Redesigning a minibinder against an OmpA family protein

Our target is an OmpA family protein from Burkholderiaceae.

Here is its sequence: MVIKIEMREKMKSCILLAAFSTFSIFSSQSLAECKGSQNMPGEQISLPFKKNEKSLSPEDAKRLKDWADSMNGKYPIQQWLSIGAYAQPNEYMPDTLSISRGVSIAKLALDDGLVKAPIEIKSHVGSIGNPGSYDDESRSVTLQLSPGCPDNCCDGK

And here is the starting minibinder: MSKLVEVIFFARDKDGIKKFRVVPDKDGDDIIFIIYLDDDDDPYTMEIDKEDLENPAVLREKMEEFLEENGLDDLEVIGPVRVYVDDDDDD

Folding the sequences together gives this model.
């Protein structure tokens, strides 16, 4: 079996010709510039809370689980997981409550397998968007996944 | 306008994910993390440079090194989770 190694030595002799051909093969391309976006559009889910609560309903916990499975199935590269957590001013200890909601959702997201990206939680007290509007969306956590692409190039697929 | 107020680490084993309670403490230009792996154990310490607080990859590496140095390399580090609040100052 070692005898077959000498057949590779004759390939080394052809390298001198390949070196001459190296001047001819400048067709090897440098990496092309990305023709698509460097980032994919983000995806998000919003999860409501009842007044003064920091736990999801079983139905919304399932929504988060299904969303997490979908994100992991779609996006092998995940750059950031952003969590916006809200409480209304008329809730009990709303500064603490908004943080608690965000942290509880971060733990559920990790349990559900969203472990590929770093997590940032931004907590707020007040309405989403318009000041003074206090509806169910002001008692919420929104997760936004920012996916990436191989070679930092998303070609629209 | 946002201010970092907390860093949270999680560790995963075969039984699930457990939260490390991390309390930052300043020592001059350095940050000392006081790490509670559970409520019953004495805490551990880990030094973190201020600039590293904003680098999640570095924080994760330091936590992995911490676990290995303390004989806990069967735990998988998950995180960090960085928590920001609105800063009322309009700096």
């Amino acid at each position: 079996m070692v005898i077959k190694i000498e057949m590779r030595e004759k390939m080394k002799s052809c390298i001198l010709l390949a070196a001459f051909s190296t001047f001819s093969i400048f067709s090897s391309q440098s990496l092309a510039e990305c023709k698509g976006s460097q980032n994919m559009p983000g995806e998000q889910i919003s999860l409501p809370f009842k007044k003064n609560e920091k736990s999801l309903s079983p139905e919304d916990a399932k929504r988060l689980k299904d969303w997490a499975d979908s994100m992991n199935g779609k996006y092998p590269i995940q750059q950031w997981l952003s969590i916006g957590a809200y409480a209304q001013p008329n809730e009990y200890m709303p500064d603490t409550l908004s943080i608690s909601r965000g942290v509880s959702i971060a733990k559920l997201a990790l349990d559900d397998g969203l472990v590929k990206a770093p997590i940032e939680i931004k907590s707020h007290v007040g309405s989403i968007g318009n000041p003074g509007s206090y509806d169910d969306e002001s008692r919420s956590v929104t997760l936004q996944l920012s996916p990436g692409c191989p070679d930092n190039c998303c070609d629209g697929k | 306008m946002s201010k970092l107020v907390e860093v949270i680490f999680f560790a995963r084993d075969k039984d699930g994910i457990k939260k490390f309670r991390v309390v930052p403490d300043k020592d001059g230009d350095d940050i000392i993390f006081i790490i509670y792996l559970d409520d019953d154990d004495d805490p551990y310490t880990m030094e973190i440079d201020k600039e590293d607080l904003e680098n999640p990859a570095v924080l994760r590496e330091k936590m992995e090194e911490f676990l290995e140095e303390n004989g806990l390399d069967d735990l998988e580090v998950i995180g960090p989770v960085r928590v920001y609040v609105d800063d009322d100052d309009d700096d």

All the structures and binding changes we follow are computed, not measured in a lab.

We begin with P56->L + V85->L, and this binder is predicted to underperform the starting design. Binder position 56, in a helix, leaves target P118 for W80. Position 85, on the fifth strand, trades the target's hydrophobic I99 for polar D95 and S123, plausibly poorer company for leucine. A backbone hydrogen bond to target I119 also disappears, while one forms with S123.

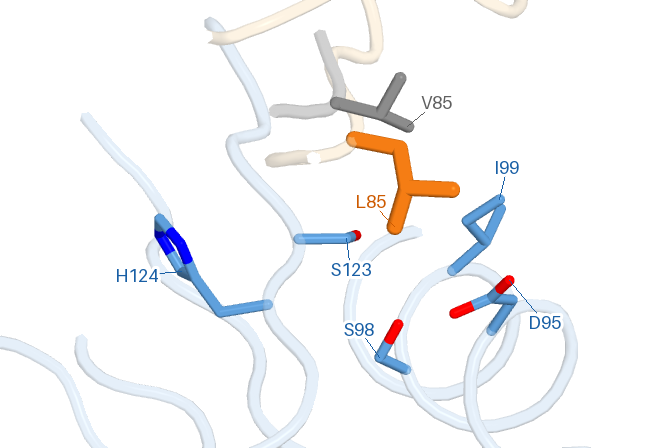
V85->L near target D95, I99 and S123, with the old side chain gray, the new one orange and target residues blue. Only one of the repeated predictions is pictured each time, with dashes for its possible hydrogen bonds; the text counts only contacts that most of the models share.

Step two examines R12->H + V85->Y, and the prediction is a large loss of binding. Binder R12 only grazed target V115, while V85 rested against target I99. Tyrosine may be too bulky there, but the variant has no reliable placement, and we cannot separate the swaps.

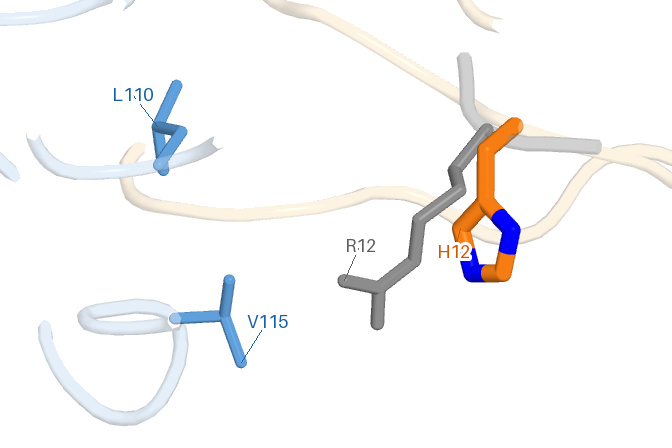
R12->H laid onto the earlier pose, beside target L110 and V115.

With S2->M + G79->M, the predicted affinity improves, and this becomes the current lead. Neither original residue made steady contact. Now the binder shifts, its M2 lies against target K122 and H124, and its M79 reaches target L110, V115, A117, P118 and I119. A flexible, greasy side chain should suit that hydrophobic patch, although the gain belongs to the pair.

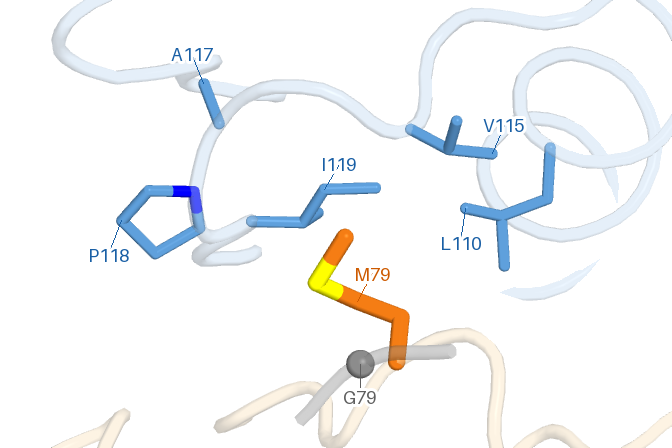
G79->M among target L110, V115, A117, P118 and I119.

The binder with E6->N is predicted to roughly match the current lead, so we keep E6. The glutamate only brushed target I99, and asparagine finds no lasting partner, which suggests this position contributes little. The pose shifts and binder K19 meets target V103, without evident benefit.

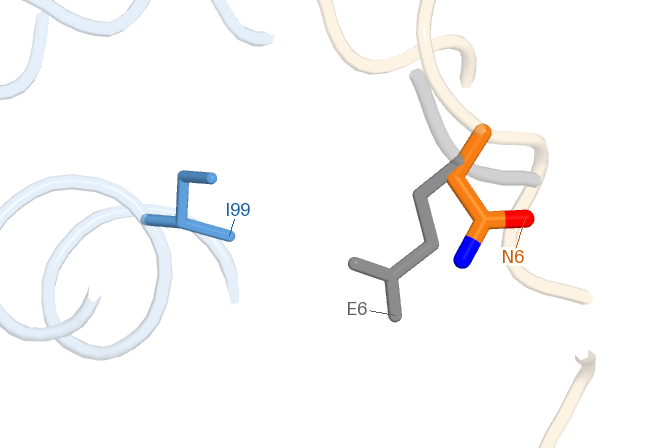
E6->N near target I99.

Step five examines P80->V + D86->P, and the result is a predicted gain, so both swaps carry forward. Binder V80 makes a backbone hydrogen bond with target I119, which proline hardly touched. Valine has the backbone NH that proline lacks, so better strand pairing is a plausible reason. Binder position 86 gives up its hydrogen bond to target H124. In the shifted pose, binder Y84 gains a hydrogen bond to target S123, and binder I17 leaves target D111.

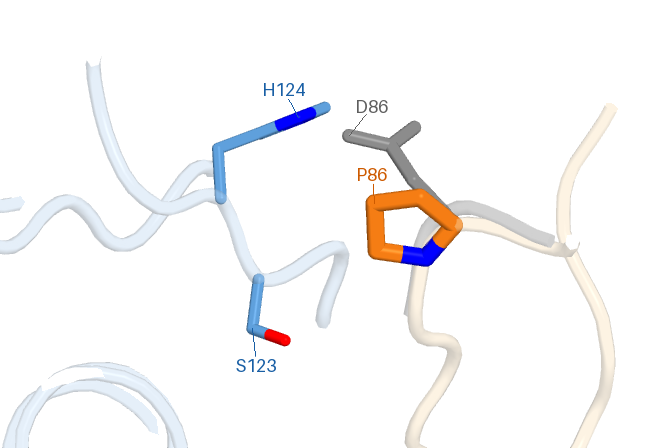
D86->P beside target S123 and H124.

For R82->E, the predicted affinity declines sharply. Binder R82 paired through its backbone with target I119 and I121, and the variant finds no dependable pose. Glutamate could make the same backbone bonds, so I suspect its charge, which may repel the target's nearby E120.

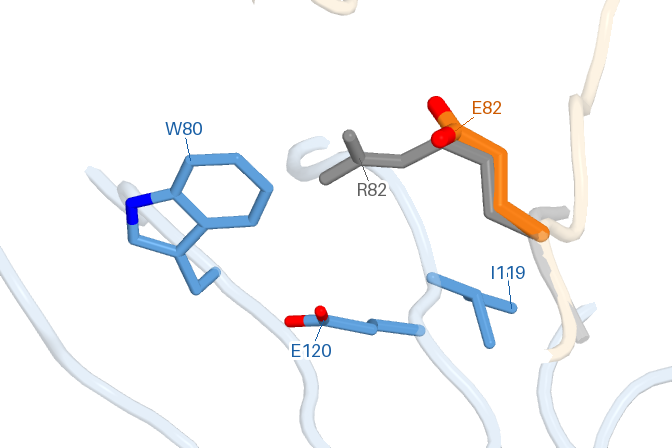
R82->E laid onto the earlier pose, with target W80, I119 and E120.

Next, the binder with P56->K + V81->I is predicted to fall far short of the current lead. Both positions keep their target partners: P118 for position 56, and I119 and I121 for position 81. But binder M79 loses target A117 and P118, and binder V80 loses its bond to target I119. Either larger side chain might be prying that stretch away.

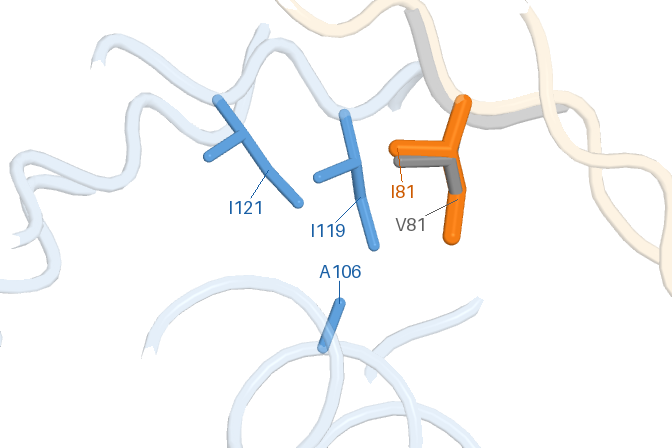
V81->I with target A106, I119 and I121.

Step eight examines R82->F, and the computed result is a loss. The backbone bonds to target I119 and I121 survive, and phenylalanine adds packing against target W80. That looks attractive, so the contacts do not explain this outcome.

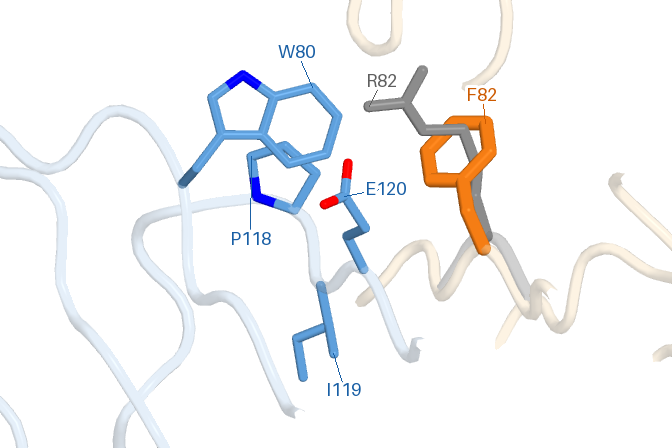
R82->F near target W80 and E120, with the old binder laid onto the new pose.

For Y84->D, the modelled affinity drops steeply, and no convincing complex emerges. Binder Y84 lay against target E120 and K122 while its backbone paired with target I121 and S123. Aspartate removes the broad ring and brings negative charge near E120, and either effect could be costly.

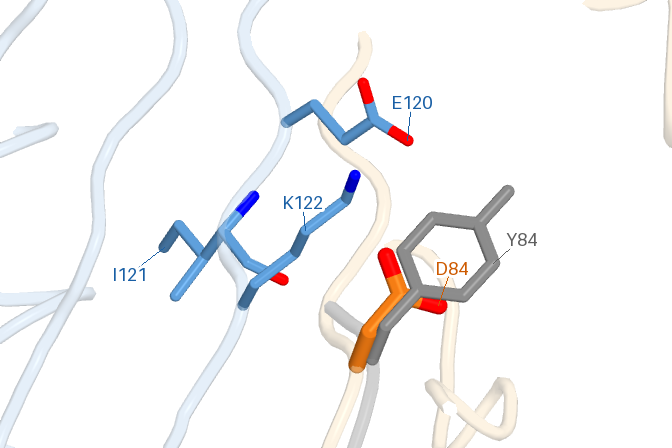
Y84->D laid onto the earlier pose, beside target E120, I121 and K122.

The binder with M2->I + V81->I is expected to underperform the current lead by a wide margin. Where binder M2 packed against target K122 and H124, the shorter, branched isoleucine only skims K122. Binder I81 again keeps target I119 and I121. It has now appeared in two large losses, which is suspicious, but never alone.

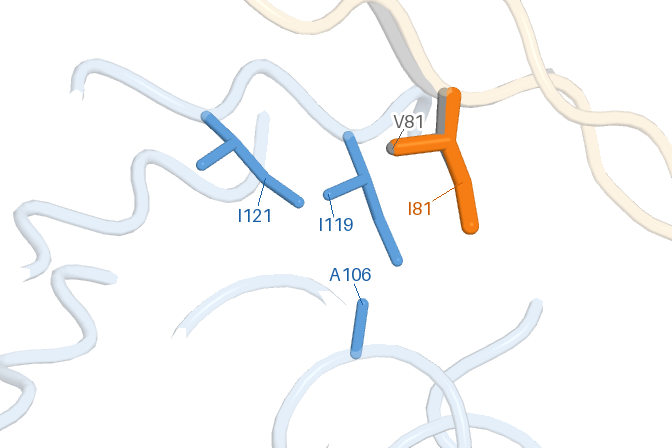
V81->I beside target A106, I119 and I121.

Step eleven examines M2->G + V83->T, and the prediction is a heavy loss, with no trustworthy pose. Glycine removes the side chain that reached target K122 and H124. Threonine keeps valine's shape but puts a hydroxyl where binder V83 met the target's hydrophobic I99 and I121. Both could plausibly hurt.

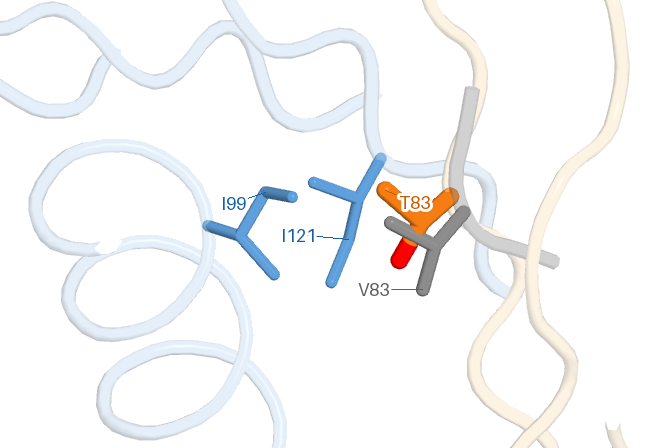
V83->T laid onto the earlier pose, with target I99 and I121.

With V81->M + Y84->R, the predicted affinity declines. Binder R84 keeps the strand pairing and forms a salt bridge with target E120, but gives up tyrosine's packing against target K122. Binder M81 keeps target I119 and exchanges I121 for A106, while binder M79 again slips off target A117 and P118. The salt bridge apparently cannot pay for the disturbed packing.

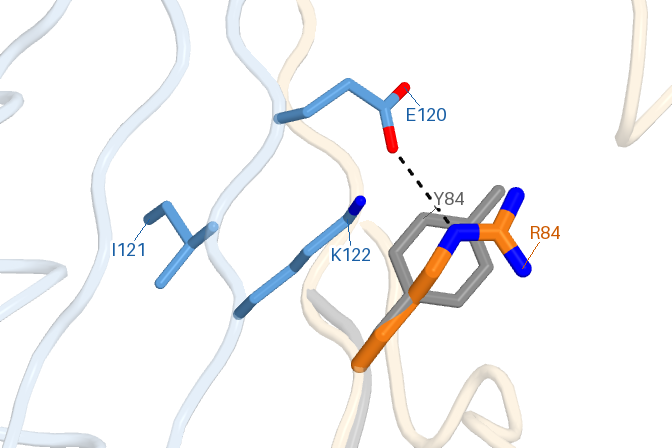
Y84->R with target E120, I121 and K122.

The binder with M2->S + R82->F is predicted to underperform the current lead. Serine keeps only a glancing touch on target K122, where methionine also reached H124. The pose shifts, and binder F82 meets target W80 and E120. Since phenylalanine alone already lost ground, we cannot say what serine costs.

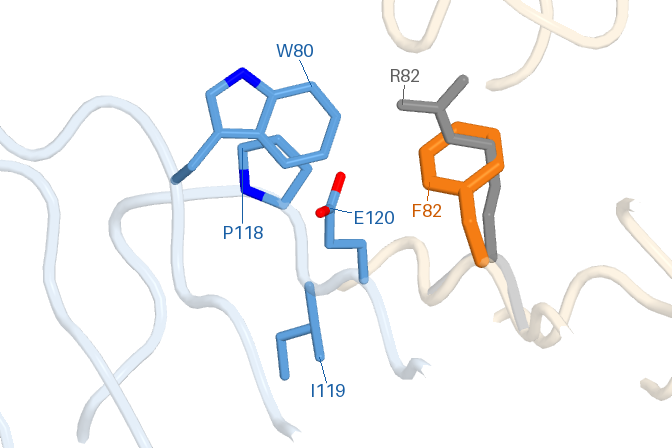
R82->F beside target W80 and E120, with the old binder laid onto the new pose.

Step fourteen examines P86->N, and the result is a predicted loss. Binder P86 lightly touched target S123 and H124, whereas asparagine brushes only S123. Binder Y84 also loses the hydrogen bond to target S123 that it gained in step five. Proline's rigidity may help hold this end of the strand in place.

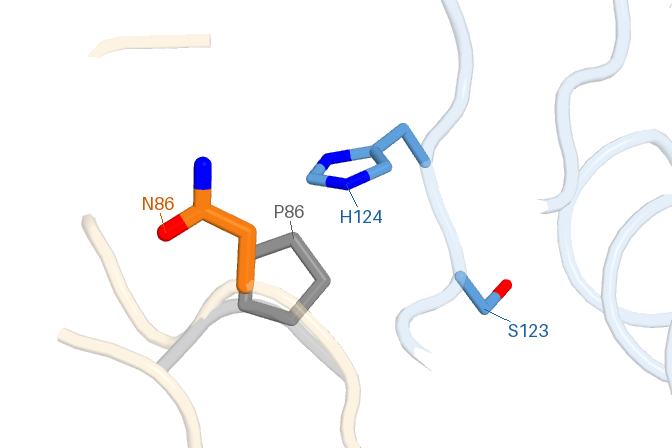
P86->N near target S123 and H124.

For R82->L, the predicted affinity improves, and this becomes the current lead. Leucine preserves the backbone bonds to target I119 and I121 and adds packing against target W80 and E120. Phenylalanine could reach those residues too, yet fared worse, so hydrophobicity alone is not the answer. Perhaps the smaller leucine simply fits more comfortably.

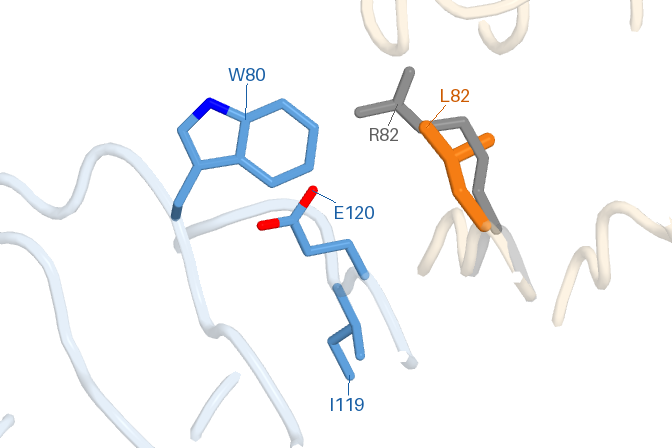
R82->L with target W80, I119 and E120.

The binder with I17->L is predicted to roughly match the current lead, so I17 stays. Leucine keeps target L110 and lets go of target K107, which suggests that this particular contact matters little.

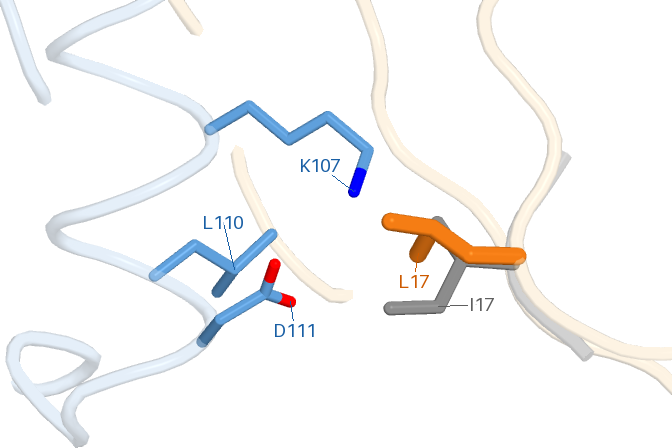
I17->L beside target K107, L110 and D111.

Our best design therefore carries S2->M + G79->M + P80->V + R82->L + D86->P. Its interface is modelled with confidence, and it is predicted to bind far better than the start.

Here is its sequence: MMKLVEVIFFARDKDGIKKFRVVPDKDGDDIIFIIYLDDDDDPYTMEIDKEDLENPAVLREKMEEFLEENGLDDLEVIMVVLVYVPDDDDD

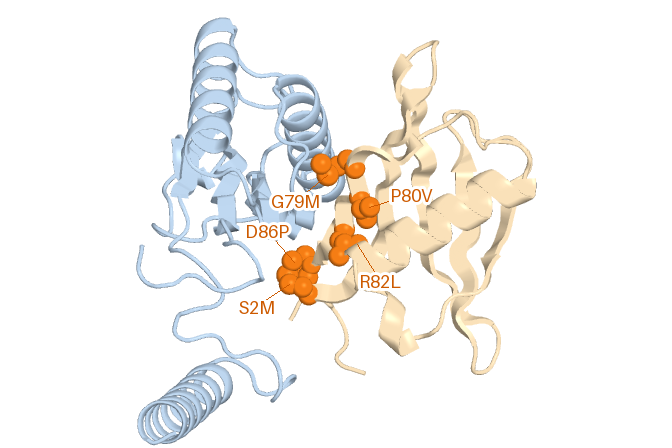
The whole final complex, with the target pale blue, the binder pale orange and side chains that differ from the start as orange spheres.

So what does this target want? The predictions favor a binder strand that pairs with target I119, I121 and S123 through the backbone of positions 80, 82 and 84. Along that strand they favor methionine at 79 for the hydrophobic patch, valine at 80, and compact valines at 81, 83 and 85 against target I119, I121 and I99. They also favor leucine at 82 beside target W80, tyrosine at 84 against target K122, and proline at 86. Elsewhere on the binder, a long methionine at 2 reaches target K122, while hydrophobic I8, F10 and I17 cover the target's helical V103, K107 and L110.

The predictions argue most clearly against acidic residues at binder positions 82 and 84, near target E120, and also against phenylalanine at 82 and asparagine at 86. Larger side chains at 81 or 85, a polar one at 83, shorter ones at 2 and replacements for binder P56 look unfavorable too, though we have seen those only in paired swaps.